# A minibinder against an invasion associated locus B family protein

The starting design was an 86-residue minibinder that presented its strands to the target, an invasion associated locus B family protein from Rhodobacterales.

Target sequence: MLGLLLPQPARAEFTLIDRLGAWLFYTQRGVGASYAACQVVSCVDGTCGTGRGGRTQFSLYDARDGRGIFPEFIAPRRVPPGGLAKLNIAGREFVMKNTFPSPQFYLQVEDVSDAKAVLNRLVALERADRNAKFTVVDPFGTRFEFAARGVTGSLDRMVRRCTPRS

Starting design: MEVIDVELFIRKIYKLKGGVAFIVNVVVDTDKEIRQFSVYLEKPPDDPNKNIDIDELREKIIEVVKKNIKNPEEVLHKVEENLKEL

A model of the two together, with the target as the first chain:
Amino acid sequence: MLGLLLPQPARAEFTLIDRLGAWLFYTQRGVGASYAACQVVSCVDGTCGTGRGGRTQFSLYDARDGRGIFPEFIAPRRVPPGGLAKLNIAGREFVMKNTFPSPQFYLQVEDVSDAKAVLNRLVALERADRNAKFTVVDPFGTRFEFAARGVTGSLDRMVRRCTPRS
Amino acid sequence: MEVIDVELFIRKIYKLKGGVAFIVNVVVDTDKEIRQFSVYLEKPPDDPNKNIDIDELREKIIEVVKKNIKNPEEVLHKVEENLKEL
């Protein structure tokens, strides 16, 4: 690494910029296209917190890496590598996994086709019933409910806000 | 501001040009608000099995926290506790 190597810009803080039903919309300030991020977060019972007792959340995240929007779950405690959670949306089940080689809270849908199917099914769920819920069962058997209300508008907003302006 | 907790959440990213990177979300829970920051780390291109570089992660988190948090010492202490678990 020679003297012209510039450090990658530090990631800016995520800023809450909107709330749509049960979903909190965040963007990351002032970053290049490849690593600027947007996310929308659905919290249990309308409450989002951090810390050991309050951090369980379901999110839709776009790293703007060309792969699209991916569902993620933050478990209430660290999950071993390869640990699986089951996402259920209107009776269809999807797998979410800890893809990091150490225990951590973050479980992701890895497959692009599954991620797209999750998004489509969430939109269909809200269209059928604005008050509908969906669930994640974590690797330890604990069941968490999330509200679908606002997901369609949130996804639409992600497309508008997280797409680079031409 | 009183810091209640700090957690690190690690995202694995498959880059369009090939290779793997990590986006680490630093979530700071305080008595007044929740603050979230992210840092970016790349794995070396030809080693899919290497873990995240903890020293680089520490340096990047320190930089982001110091730039954005007025009294960073308590946050950085809790960050170090989290880094030991990785």

Every structure and every effect on binding described here was computed, not measured.

On the binder's first strand, Arg11 formed a salt bridge with target Glu72 and lay against target Tyr61 and Tyr106. On the third strand, Gln36 paired its backbone with that of target Phe14. Binder Ile10, Phe22, Ile52 and Leu86 gathered around target Phe100. Each new design was made from the best one so far, called the parent, and compared with it.

## The first and third strands

Lysine in place of Phe37 was predicted to be deleterious. The phenylalanine had rested against target Glu13, and although a lysine might in principle pair with that acid, the design had no reliable placement on the target. A nearby opposite charge was apparently no substitute for the ring.

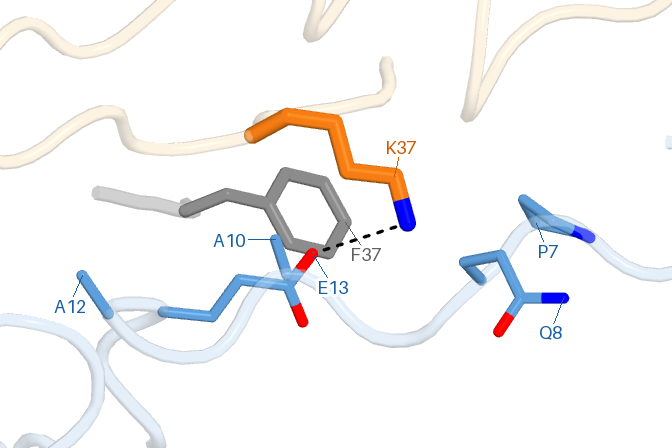
Lysine (orange) in place of Phe37 (gray), with target residues including Ala12 and Glu13 in blue. These views use one predicted model apiece and draw its polar contacts as dashes; the description keeps to bonds found in a majority of the models.

With tyrosine in place of Gln36 and isoleucine in place of Tyr40, predicted affinity decreased. The original residues had touched target Phe14 and Tyr35, respectively. The new complex was too uncertain to show which swap was responsible.

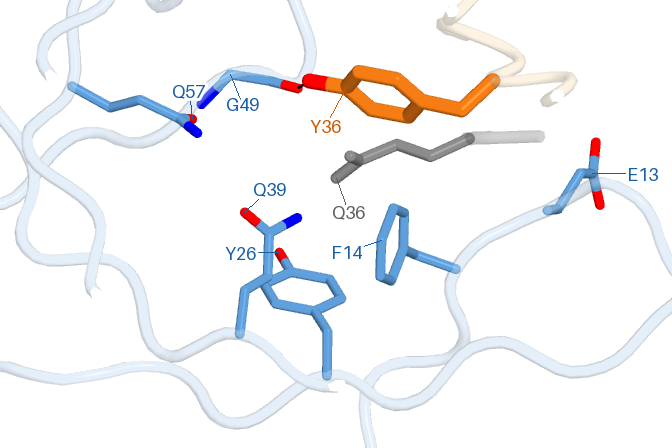
Tyrosine in place of Gln36, near target Phe14 and Tyr26.

Methionine in place of Leu8 also lowered predicted affinity. Leu8 had made no consistent contact with the target, and the new arrangement was uncertain, so contacts did not explain the result.

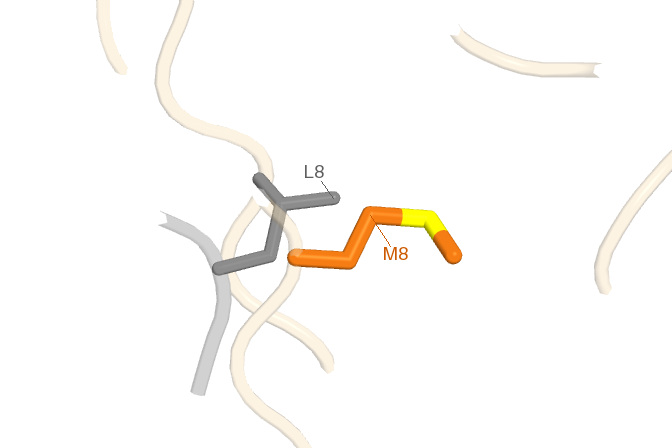
Methionine in place of Leu8, with no target residue near enough to draw.

Tryptophan in place of Glu7, phenylalanine in place of Arg11 and histidine in place of Arg35 were together predicted to be deleterious. Glu7 had touched target Arg55 and Phe105, while the arginines had paired with target Glu72 and Glu13. No dependable complex emerged, plausibly because those acids had lost their charged partners.

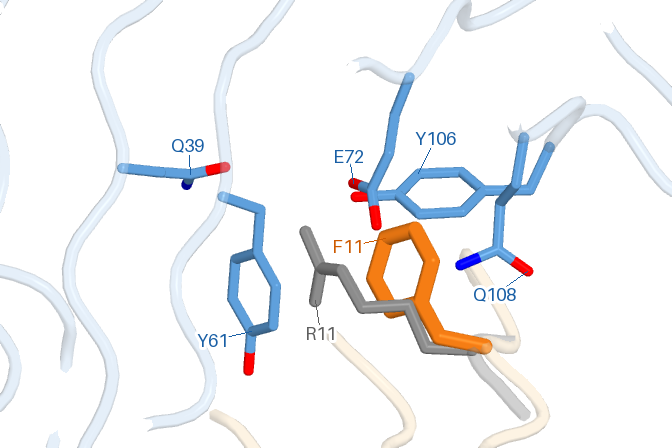
Phenylalanine in place of Arg11, overlaid on the parent's pose beside target Tyr61, Glu72 and Tyr106.

Predicted affinity fell with tyrosine in place of Arg11, arginine in place of Lys12 and tryptophan in place of Phe37. Lys12 had only grazed target Thr99 and Gln108. Tyrosine could not reproduce the salt bridge of Arg11, a likely cost, but with the placement unresolved, the larger ring at position 37 could not be excluded as a cause.

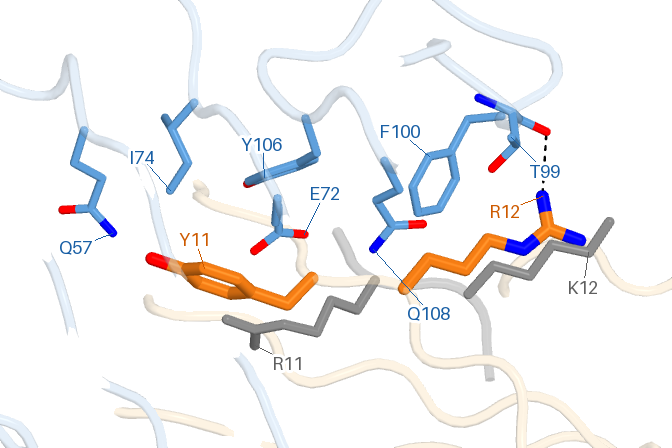
Tyrosine in place of Arg11 and arginine in place of Lys12, near target Glu72, Thr99 and Tyr106.

Glycine in place of Phe9, together with lysine in place of Leu16, was predicted to be strongly beneficial, and this design became the parent. Phe9 had lain against target Ile74, Phe105 and Tyr106, whereas glycine only brushed target Gln104 and Tyr106. Position 16 lost its contact with target Gly66. Meanwhile, target Tyr106 exchanged its hydrogen bond to binder Arg11 for one to binder Asn25. Removing the ring may have let the second strand approach, although neither swap was tested alone.

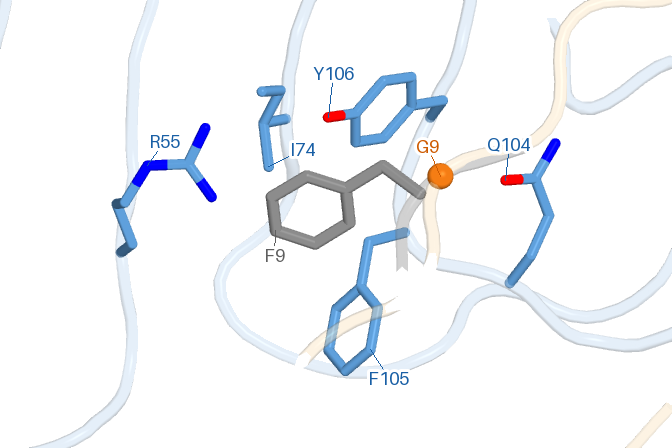
Glycine in place of Phe9, near target Ile74, Phe105 and Tyr106.

## Around target Arg55, Glu72 and Phe100

Asparagine in place of Ile34 was predicted to be neutral and was not kept. Contact moved from target Thr50 and Arg55 to target Gly49, suggesting that this loop had little need for a hydrophobic partner at position 34.

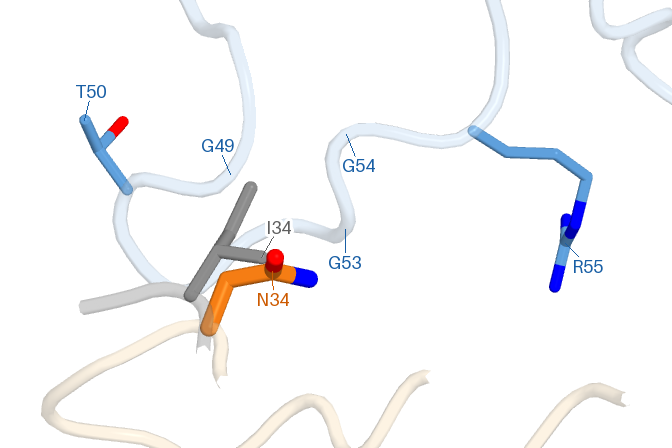
Asparagine in place of Ile34, near target Gly49, Thr50 and Arg55.

Leucine in place of Val27 decreased predicted affinity. Valine had sat against target Arg55, while leucine scarcely reached target Ile74, and binder Ile34 lost touch with target Thr50. A new salt bridge from binder Asp5 to target Arg55 did not compensate. The compact, β-branched valine may have suited this strand better.

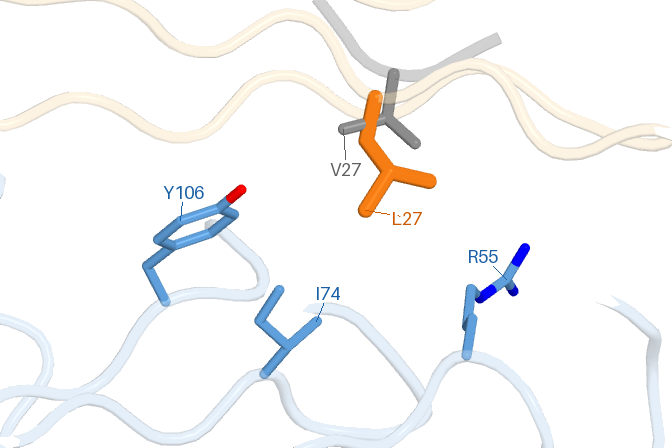
Leucine in place of Val27, near target Arg55, Ile74 and Tyr106.

Glutamate in place of Arg11, arginine in place of Glu63 and threonine in place of Glu85 were predicted to be strongly deleterious, leaving no trustworthy complex. Glu63 had lacked a regular target partner, and Glu85 had touched target Arg78. The likeliest cause was the charge reversal at position 11, which would set an acid against target Glu72.

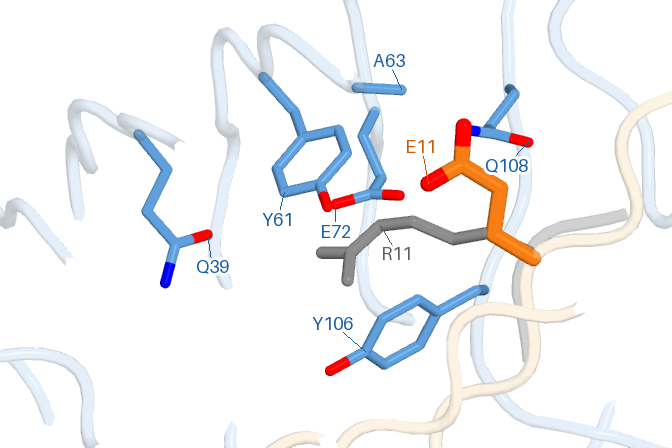
Glutamate in place of Arg11, overlaid on the parent's pose beside target Tyr61, Glu72 and Tyr106.

With glutamine in place of Leu86, predicted affinity dropped sharply. The terminal leucine had belonged to the cluster around target Phe100, and without it the binder found no convincing position. A polar amide was probably a poor cover for that aromatic ring.

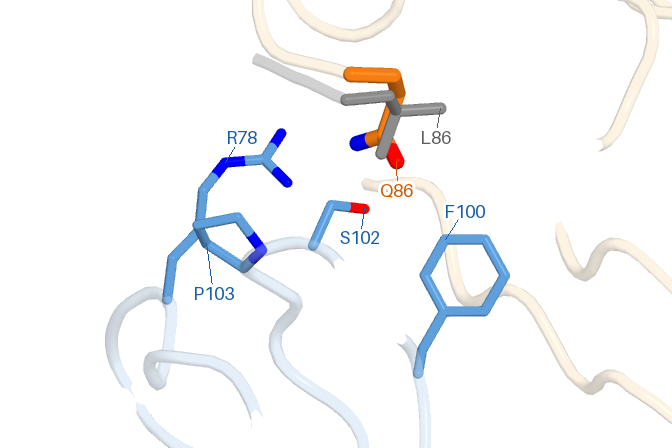
Glutamine in place of Leu86, near target Phe100 and Ser102.

Valine in place of Tyr40 and tyrosine in place of Leu86 were jointly predicted to be deleterious. Position 40 had no lasting contact before or after. Tyr86 reached target Phe100, Ser102 and Gln104, but binder Phe22 lost its contact with target Phe100. The larger ring may have disturbed the cluster, outweighing new salt bridges to target Arg55.

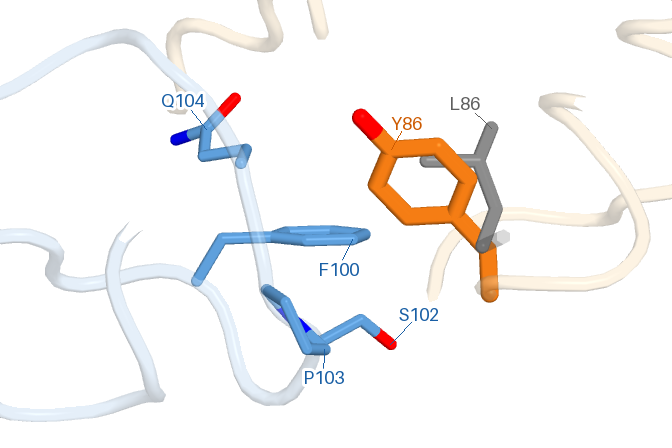
Tyrosine in place of Leu86, near target Phe100, Ser102 and Gln104.

Proline in place of Val27, threonine in place of Glu33 and leucine in place of Val39 caused a large decrease in predicted affinity. Of the original residues, only Val27 had made appreciable contact, with target Arg55. Proline lacks a backbone amide hydrogen and may have disrupted the second strand, though the complex was too uncertain to confirm this.

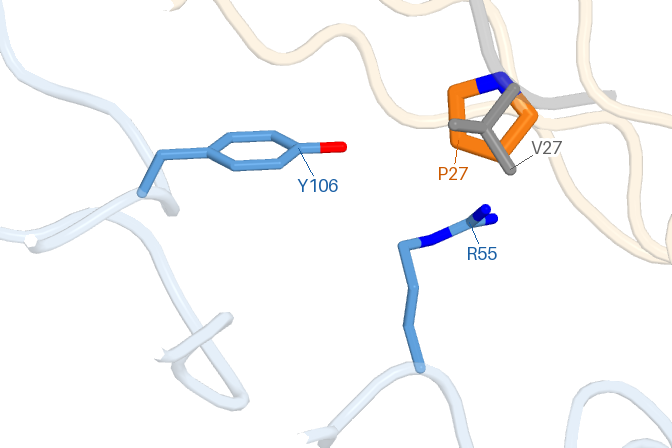
Proline in place of Val27, near target Arg55 and Tyr106.

## The strands facing target Phe14 and Tyr106

Alanine in place of Ile10 and methionine in place of Gln36 were predicted to be beneficial, and both passed into the new parent. Alanine preserved the contact with target Phe100 and the backbone hydrogen bond to target Gln104. Methionine kept the backbone pairing with target Phe14 and also reached target Tyr26, its flexible, nonpolar chain plausibly suiting those rings. Elsewhere, binder Arg11 gained a hydrogen bond to target Gln39, and binder Lys12 engaged target Gln108 and Glu110. The gain could not be assigned to either swap alone.

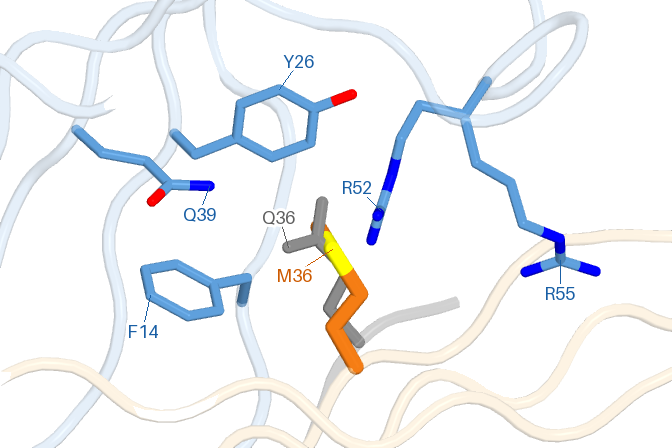
Methionine in place of Gln36, near target Phe14 and Tyr26.

Glutamate in place of Val27 with threonine in place of Val39 reduced predicted affinity. Where Val27 had only skimmed target Arg55 and Tyr106, glutamate formed a salt bridge and a hydrogen bond with them, respectively. Position 39 still had no regular partner. However, the binder shifted, its Glu7 left target Arg55 for Arg78, and its Arg11 lost the bond to target Gln39. Attractive local contacts may have come at the expense of the overall fit.

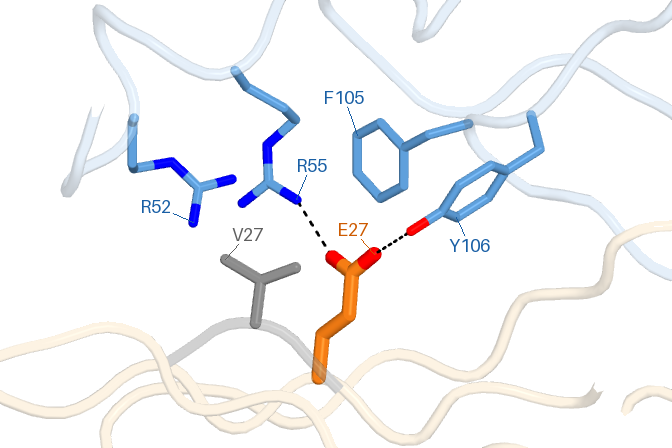
Glutamate in place of Val27, near target Arg55 and Tyr106.

Aspartate in place of Asn25 increased predicted affinity and was carried forward. Both residues lay against target Tyr106 and hydrogen-bonded to it, but a carboxylate may accept that bond more strongly than an amide. Contacts also changed elsewhere, including a new bond from the backbone of binder Lys12 to target Thr99, so the cause need not have been purely local.

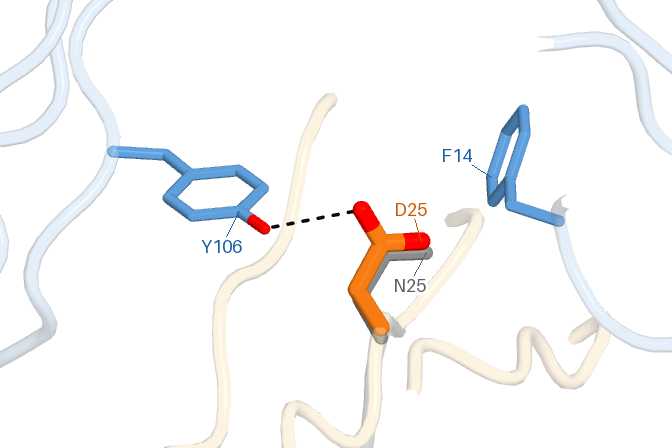
Aspartate in place of Asn25, near target Phe14 and Tyr106.

Lysine in place of Gly9, methionine in place of Arg11 and glycine in place of Lys12 were predicted to be strongly deleterious. The swaps removed the charges that had paired with target Glu72 and Glu110 and returned bulk to position 9. Any of these changes could explain why no reliable complex was obtained.

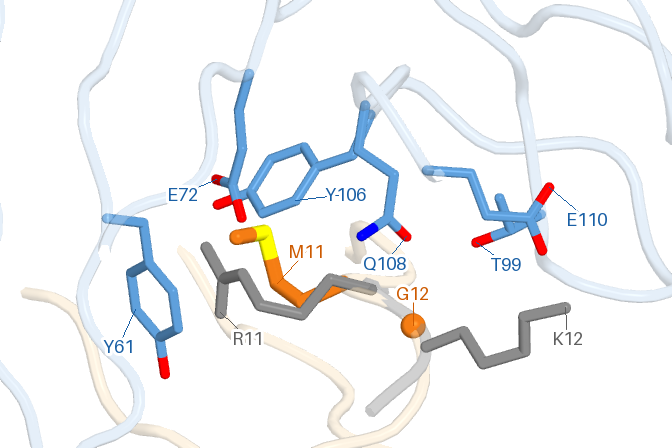
Methionine in place of Arg11 and glycine in place of Lys12, overlaid on the parent's pose near target Glu72, Tyr106 and Glu110.

## The target's glycine-rich loop and Arg78

Phenylalanine in place of Asp29, threonine in place of Ile34 and phenylalanine in place of Glu85 raised predicted affinity, and the swaps were kept. Position 29 moved from target Thr50 and Gly51 to Arg55, position 34 lost its contact with target Gly49, and position 85 stayed against target Arg78. Aromatic rings can associate favorably with arginine, which may have helped at both sites. The binder also shifted, bringing its Ile13 against target Tyr61 and breaking the salt bridge from its Lys12 to target Glu110, so no single swap could be credited.

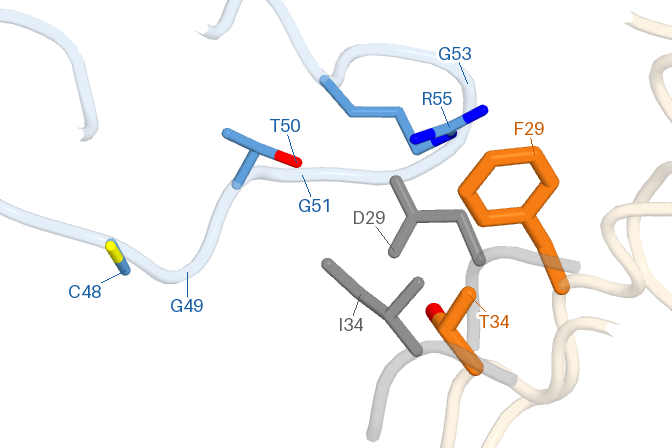
Phenylalanine in place of Asp29 and threonine in place of Ile34, near target Gly49, Thr50 and Arg55.

## The interface as a whole

That design was the best overall, with a confidently modelled interface and predicted binding far better than at the start.

Final design: MEVIDVELGARKIYKKKGGVAFIVDVVVFTDKETRMFSVYLEKPPDDPNKNIDIDELREKIIEVVKKNIKNPEEVLHKVEENLKFL

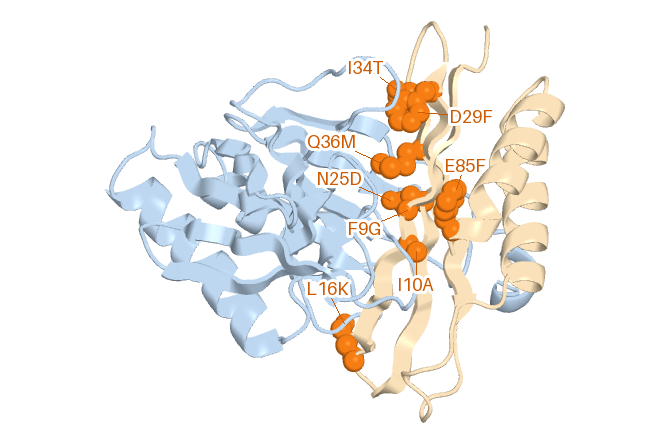
The final complex, with the target pale blue, the binder pale orange and side chains that differ from the start as orange spheres.

The predictions favored a binder whose backbone paired with target Ala12, Phe14, Asp65 and Arg67. Among side chains, they favored arginine at binder position 11 against target Glu72, Tyr61 and Tyr106, although that arginine was only ever replaced alongside other swaps. Single swaps supported leucine at 86 against target Phe100, phenylalanine at 37 beside target Glu13, aspartate at 25 for target Tyr106, a compact valine at 27 and leucine at 8. Glycine at 9, methionine at 36 and phenylalanines at 29 and 85, facing target arginines, were favored as parts of combinations.

The predictions argued against removing the positive charge at 11, placing a polar residue at 86 or lysine at 37, and putting a longer side chain or proline at 27. Added salt bridges to target Arg55 were not in themselves a sign of better predicted binding.